A tryptophan sits in a loop of this PEBP family protein from Candidatus Berkelbacteria, among acidic residues and other aromatic rings. Facing it is the binder, an antibody Fv. All structures and binding effects here are computed, so they may be mistaken.

The target: MKLVSSDFQNNGELPAKFTCDGEGIWPNLQWSEFPAETKSFTFYLYDPDAPSGNFIHWFLINIPKEIVEIKSDEKPTCDELSNSSGKVGWYPPCPPSGKHRYVFEIFALSVEKLNISEIKNKTDLSSYILDSAQIIGLYQRK

The starting antibody: VH: DVQLKQSGPGLVQPSQSLSITCTVSGFSISVSDFHWVRQSPGKGLEWLGVIWYNGKKLYNAAFISRLTISKDNSKSQVFFKMNSLQANDTGIYYCGRAGPSFIKIYWGQGTSVTVSS VL: DIQMTQTTSSLSASLGDRVTISCRASQDIFDILNWYQQKPDGTVKLLIYYADMLDSGVPSRFSGSGSGTDYSLTISNLEQEDIATYFCQQDKGTPLTFGGGTKLEIK

Computed backbone of the complex, before any changes:
């Protein structure tokens, strides 16, 4: 499985437009080379370098198997779960200090639909995961 | 270049409804959050509610019984409706645009509303 | 609800002066604080976000500082166009809440 972006390279700098210092929108993301038995996707963005540890920025479940991209100008087709600020949906990268890793992950799942009430974090997915991929963006505020 | 233009009546009779439309240009509203804020002489700036980019809404508890926020992505418009206005609802009503779950808020020009008796 | 307090409701200062406007939160807001300028005609402009970050196109004579519960806006080299009311606002939690405002006049 592969995950790529037209906006940044793996372990490259995340452009400021996708952060609190810019427009604060999400980047374009595309995935491919997933198992044929895939029934849905889950997307997860987190910051392992946050002071609180593993800050969840975006958590999407129930992405239909026909959908292989996230466009920056369009609301994703999915169910959105809470980020670590307590709000549902996207929370832009905004590291309080230092250079942080922003880990974008895609999971190919063996089930068509997850129950929103039963999923709190990515560890709740482990029995359904067929394959996964990640891309890492680095960002430091000036 | 993002612009927010507000329209709606400036004079409202007691017990009537207020409707304001916030029209957005230069940016897709499908990836933006929209806040509503008013300023009144007695209470200063008050947050009234939000419609997030994903269509979810949250209202200030003091207004939840009489407030409706909605949007039409195809028209690039956000709608505010408040029922049962009284004299203490007189003030300036603003729409504010933020990026998705983003703290920076850019304000419309405001709509001055007078509830006359 | 998180209360925001600006204890100074009005300031009078001369052109070229430096002024500091204070804002206090009722609890830690983790620098999730904005400063706004409201002109006499009612137009509102974002100046500072995340306590100390200058928004694009805002003159460098504006600066923000503070952390925890205590925040400040500083305006150096006051100009005539700086006649306005200045508000702080927190977004740590809903409802979003604002300070009472500080009206700045040039004498």
């Amino acid at each position: 499985m592969k995950l790529v972006s037209s906006d940044f390279q793996n372990n490259g700098e995340l452009p400021a437009k996708f952060t609190c210092d810019g427009e604060g929108i999400w980047p374009n993301l595309q995935w491919s080379e997933f198992p044929a038995e895939t029934k849905s996707f889950t997307f997860y963005l987190y910051d392992p370098d946050a002071p609180s540890g593993n800050f969840i920025h975006w958590f999407l479940i129930n992405i239909p198997k026909e959908i292989v991209e996230i466009k920056s100008d369009e609301k994703p087709t999915c169910d959105e779960l809470s980020n670590s600020s307590g709000k549902v949906g996207w929370y832009p990268p905004c590291p309080p200090s230092g250079k942080h890793r922003y880990v974008f992950e895609i999971f190919a799942l063996s089930v068509e639909k997850l129950n929103i009430s039963e999923i709190k974090n990515k560890t709740d997915l482990s029995s359904y995961i067929l394959d996964s991929a990640q891309i890492i963006g680095l960002y430091q505020r000036k | 270049d993002v612009q927010l233009k507000q329209s709606g009546p400036g004079l409202v009779q007691p017990s009537q409804s207020l409707s304001i439309t916030c029209t957005v240009s230069g940016f897709s509203i499908s990836v933006s959050d929209f806040h509503w804020v008013r300023q009144s002489p007695g209470k200063g700036l008050e947050w009234l509610g939000v419609i997030w980019y994903n269509g979810k809404k949250l209202y200030n508890a003091a207004f939840i019984s009489r407030l409706t926020i909605s949007k039409d992505n195809s028209k690039s418009q956000v709608f505010f409706k408040m029922n049962s206005l009284q004299a203490n609802d007189t003030g300036i009503y603003y729409c504010g645009r933020a990026g998705p779950s983003f703290i920076k808020i850019y304000w419309g020009q405001g709509t001055s509303v007078t509830v006359s008796s | 609800d998180i209360q925001m307090t600006q204890t100074t409701s009005s300031l009078s200062a001369s052109l070229g002066d430096r002024v500091t406007i204070s804002c206090r939160a009722s609890q830690d807001i983790f620098d999730i604080l904005n400063w706004y300028q409201q002109k006499p005609d009612g137009t509102v402009k974002l100046l500072i976000y995340y306590a100390d970050m200058l928004d694009s196109g805002v003159p460098s004579r504006f600066s923000g500082s503070g952390s925890g519960t205590d925040y400040s806006l500083t305006i150096s080299n006051l100009e005539q166009e700086d006649i306005a009311t200045y508000f702080c606002q927190q977004d740590k939690g809903t409802p979003l809440t604002f300070g009472g405002g500080t009206k700045l006049e040039i004498k």

That tryptophan is Trp90. Numbering is sequential along each chain. Antibody residues are marked heavy or light, and the rest are the target's. Each design is built on and compared with the best so far, called the parent.

## Serine and lysine in CDR-H3

What comes of heavy p.Ser101Pro + heavy p.Lys104Thr? The serine hydrogen-bonds to the Trp90 backbone, while the lysine grazes Cys20, Asp21 and Gly22. Computed binding drops sharply, and no reliable pose emerges. Proline may constrain the loop, or the acidic surface may miss the lysine's charge.

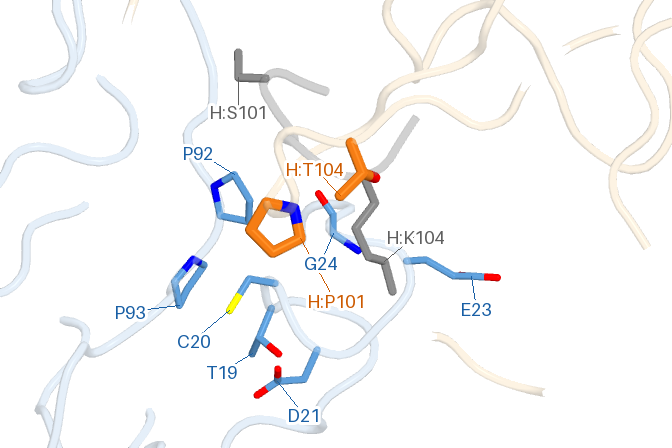
Heavy p.Ser101Pro + heavy p.Lys104Thr on the parent's pose near Cys20, Asp21 and Pro92, with old side chains gray, new ones orange and target residues blue. Only one of the repeated predictions is pictured each time, with dashes for its possible hydrogen bonds; the text counts only contacts that most of the models share.

## Two larger side chains

Is there room for heavy p.Ser28Arg + light p.Tyr50Trp? The serine brushes Asp73. The tyrosine lies against Cys20 and Cys94 and hydrogen-bonds to Tyr91. The pair is predicted to weaken binding, leaving the pose uncertain. Tryptophan lacks the hydroxyl and may fit poorly, though the arginine could also be responsible.

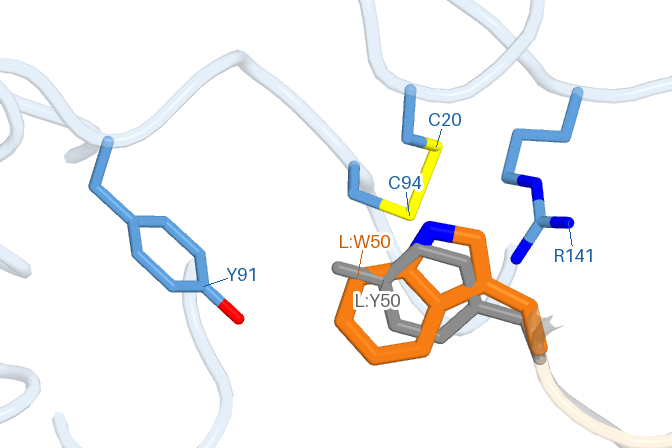
Light p.Tyr50Trp on the parent's pose, beside Cys20, Tyr91 and Cys94.

## Charges at the rim

How does heavy p.Ser30Arg + light p.Thr94Asp fare? The serine skims Asp73, Glu74 and Lys75, and the threonine has no lasting contact. Predicted binding is improved, making this the parent. The arginine only grazes Asp73 and the aspartate Lys87, but both put opposite charges nearby, which may help. Heavy Val31 also gains packing against Ile25.

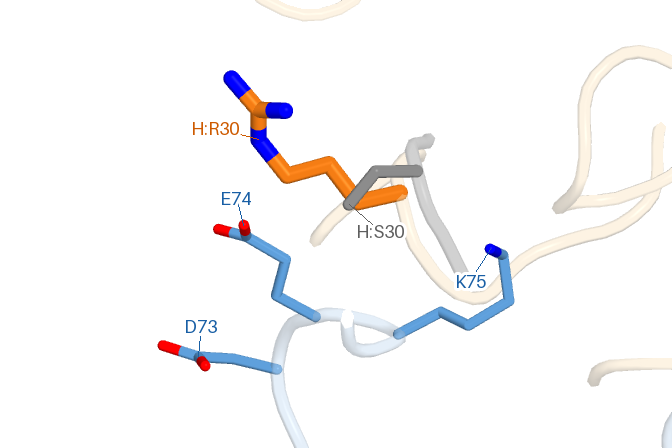
Heavy p.Ser30Arg beside Asp73, Glu74 and Lys75.

## A tyrosine from each chain

What about heavy p.Tyr53Arg + light p.Tyr49Thr? Heavy Tyr53, in CDR-H2, rests against Trp26, Glu80 and Trp90, hydrogen-bonding to Glu80 and the Trp90 backbone. Light Tyr49, a framework residue, hydrogen-bonds to Asp21. Computed binding falls steeply, with no dependable pose. Arginine probably cannot mimic the ring's fit, and threonine may fall short of Asp21.

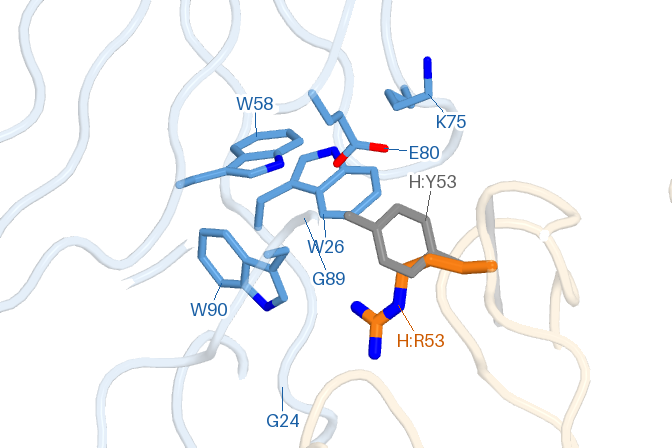
Heavy p.Tyr53Arg on the parent's pose, among Trp26, Glu80 and Trp90.

## An amide and a ring

What follows from heavy p.Asn54Gln + light p.Met53Phe? The asparagine hydrogen-bonds to Glu80, and the methionine leans on Arg141. Together the swaps are predicted to strengthen binding, and both carry forward. Glutamine keeps the Glu80 bond and reaches the Val88 backbone too. Phenylalanine stays against Arg141, where a ring could favor a cation–π interaction. Either may account for the gain.

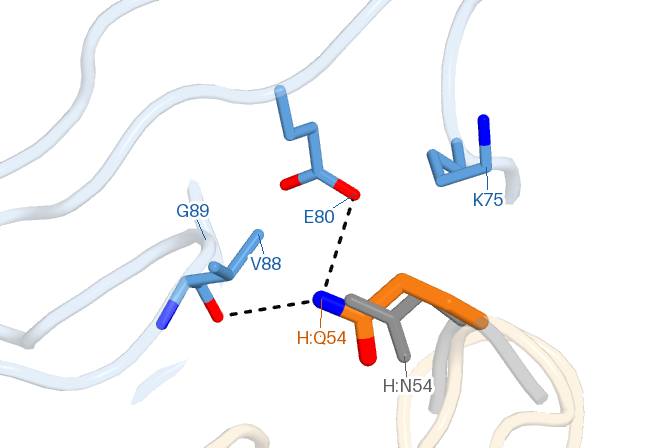
Heavy p.Asn54Gln beside Glu80 and Val88.

## Polar for nonpolar

How does the target take heavy p.Pro100Asn + light p.Phe53Asp? The proline nestles against Gly24, Ile25, Trp26 and Trp90, and the phenylalanine against Arg141. Predicted binding is reduced. Asparagine bonds to the Gly24 backbone and keeps Trp90, but loses packing on Ile25 and Trp26. Aspartate forms a salt bridge with Arg141 while approaching the like-charged Asp21. Lost packing and repulsion plausibly outweigh the new bonds.

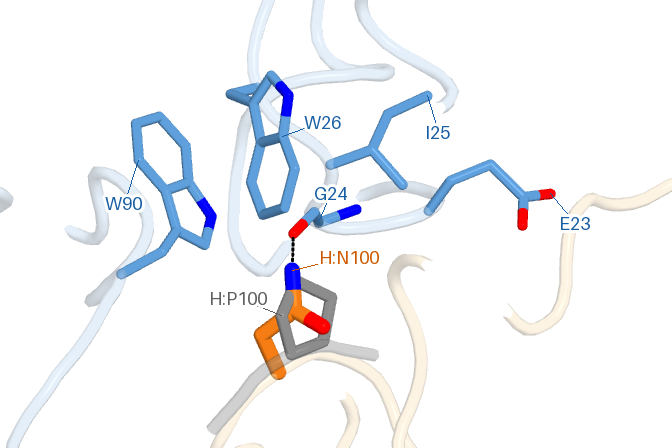
Heavy p.Pro100Asn among Gly24, Ile25, Trp26 and Trp90.

## Hydroxyl and ring

What happens with heavy p.Tyr53Ser + light p.Tyr50Phe? Heavy Tyr53 now packs against Trp26, Lys75 and Glu80, still bonding to Glu80 and Trp90. Light Tyr50 touches Cys94. Computed binding goes far down, and the pose is unresolved. Serine's hydroxyl probably cannot reach as far as tyrosine's, while phenylalanine has none to offer.

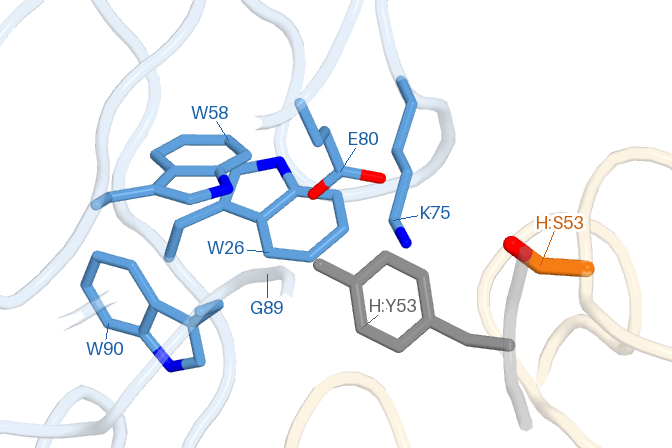
Heavy p.Tyr53Ser near Trp26, Glu80 and Trp90.

## Backbone freedom

What does heavy p.Tyr53Pro + heavy p.Gly99Ala do? The tyrosine links Trp26, Lys75, Glu80 and Trp90, whereas the glycine just brushes Glu23. Predicted binding is greatly reduced, without a trustworthy pose. Proline offers neither an aromatic face nor a hydroxyl, and both swaps could restrict their loops.

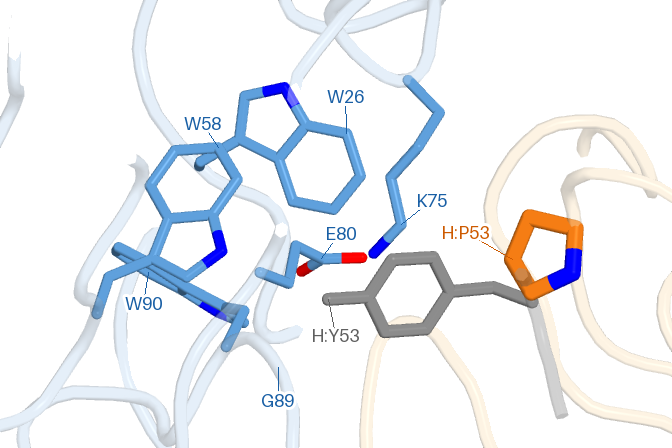
Heavy p.Tyr53Pro near Trp26, Lys75 and Glu80.

## Neighbors in CDR-H1

Does heavy p.Arg30Gly + heavy p.Val31Leu suit the site? The arginine grazes Asp73, and the valine fits against Ile25, Trp26 and Asp73. The pair is predicted to weaken binding substantially. Glycine makes no lasting contact, leucine loses Ile25, and heavy Pro100 slips off Trp26. The longer side chain may disturb this cluster, and the missing charge may add to the cost.

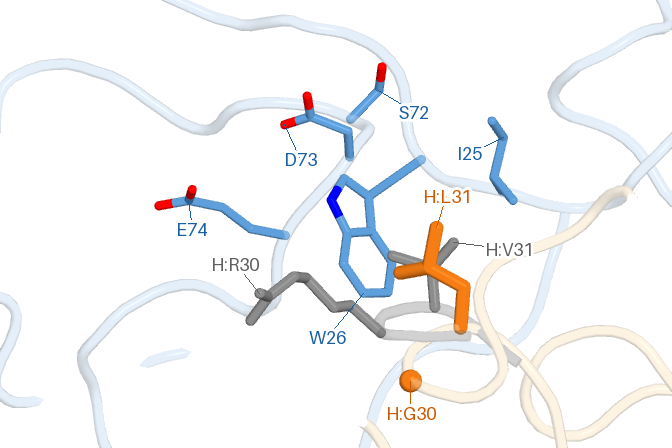
Heavy p.Arg30Gly + heavy p.Val31Leu beside Ile25, Trp26 and Asp73.

## Charges around Trp26

How about heavy p.Val31Lys + heavy p.Tyr53Asp? Both old residues touch Trp26, the valine also meeting Ile25 and Asp73, the tyrosine Lys75, Glu80 and Trp90. Computed binding plunges, and no convincing pose is found. Charged groups likely suit the tryptophan poorly, and aspartate could repel Glu80.

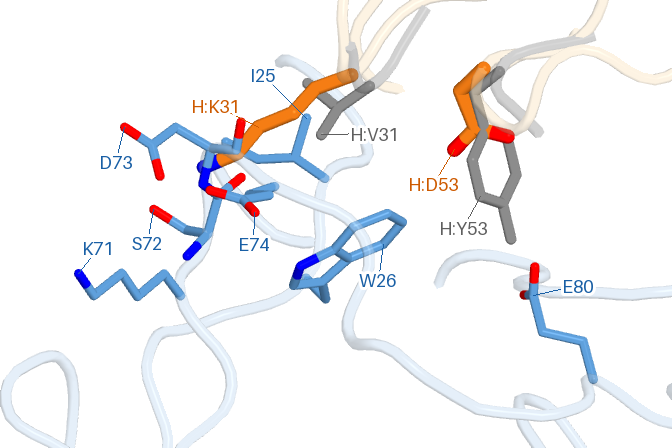
Heavy p.Val31Lys + heavy p.Tyr53Asp on the parent's pose, near Ile25, Trp26 and Glu80.

## Two alanines

What is the effect of heavy p.Val31Ala + light p.Tyr50Ala? The valine contacts Ile25, Trp26 and Asp73, and the tyrosine Cys94. Predicted binding is much reduced. Heavy Ala31 keeps Ile25 and Trp26 but not Asp73, while light Ala50 loses touch with the target. Heavy Phe27 leaves Ile25, and heavy Ser101 loses its Trp90 bond. New contacts with Glu23, Asp73 and Tyr91 apparently cannot compensate.

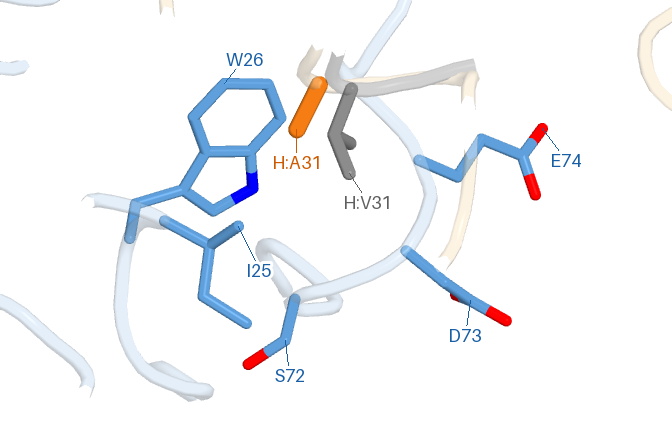
Heavy p.Val31Ala beside Ile25, Trp26 and Asp73.

## Serine out, serine in

Where does heavy p.Ser101Gly + light p.Asp52Ser lead? The serine bonds to the Trp90 backbone, and the aspartate has no regular partner. Computed binding goes up, and this becomes the parent. Glycine merely skims Trp90 and Tyr91, and light Ser52 stays out of contact, but light Tyr50 regains its Tyr91 bond. Contacts alone hardly explain the gain, which may reflect a freer loop or less negative charge.

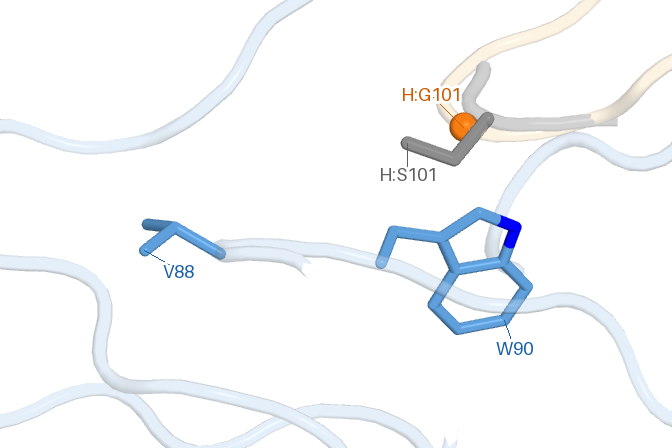
Heavy p.Ser101Gly near Val88 and Trp90.

## The first CDRs

What results from heavy p.Arg30Thr + light p.Ile32Phe? The arginine brushes Asp73 and Glu74, while the isoleucine has no stable contact. The swaps are predicted to weaken binding. Threonine bonds to the Asp73 backbone and phenylalanine grazes Tyr91, but the light Tyr50 bond to Tyr91 and the light Asp91 salt bridge to Lys87 disappear. The ring may displace its neighbors, or the arginine's charge may be missed.

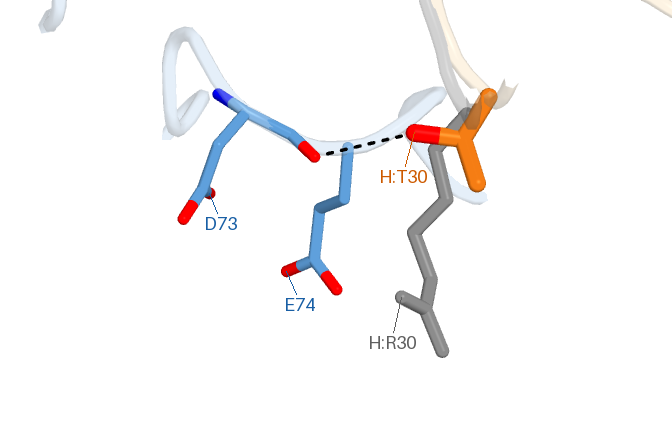
Heavy p.Arg30Thr beside Asp73 and Glu74.

## Different rings

Can heavy p.Tyr53Pro + light p.Tyr50His stand in for the tyrosines? The heavy one spans Trp26, Lys75, Glu80 and Trp90, and the light one meets Tyr91 and Cys94. Predicted binding suffers badly, with no credible pose. Neither smaller ring is likely to reproduce tyrosine's packing and reach.

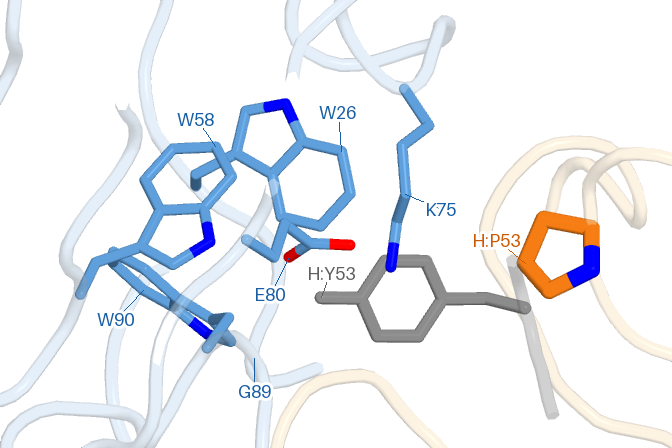
Heavy p.Tyr53Pro among Trp26, Glu80 and Trp90.

## What the target wants

The best design carries heavy p.Ser30Arg + heavy p.Asn54Gln + heavy p.Ser101Gly + light p.Asp52Ser + light p.Met53Phe + light p.Thr94Asp. Its predicted binding is much improved over the start, with moderate confidence in the interface.

Its sequence: VH: DVQLKQSGPGLVQPSQSLSITCTVSGFSIRVSDFHWVRQSPGKGLEWLGVIWYQGKKLYNAAFISRLTISKDNSKSQVFFKMNSLQANDTGIYYCGRAGPGFIKIYWGQGTSVTVSS VL: DIQMTQTTSSLSASLGDRVTISCRASQDIFDILNWYQQKPDGTVKLLIYYASFLDSGVPSRFSGSGSGTDYSLTISNLEQEDIATYFCQQDKGDPLTFGGGTKLEIK

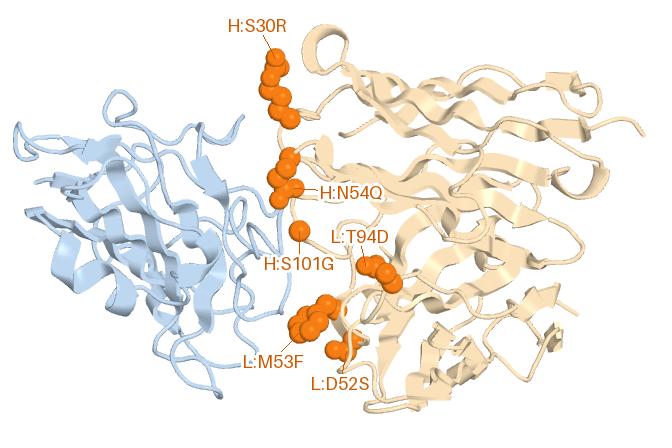
The final complex, with the target pale blue, the antibody pale orange and changed side chains as orange spheres.

The predictions favor tyrosine at heavy 53, for Trp26, Glu80 and the Trp90 backbone, and at light 50, for Tyr91 and Cys94. They also favor compact, nonpolar heavy Val31 and heavy Pro100 against Ile25 and Trp26. Heavy Phe102 on Cys20 and Pro92, light Tyr49 at Asp21 and light Asp91 at Lys87 support this core.

Around it, the favored choices are a long amide at heavy 54, a ring at light 53, glycine at heavy 101, neutral serine at light 52, and complementary charges at heavy 30 and light 94. Swaps always came in pairs, so individual credit remains an inference. The predictions argue against replacing the tyrosines, resizing heavy Val31, trading nonpolar packing for polar bonds, or placing an acid near Asp21 or Glu80.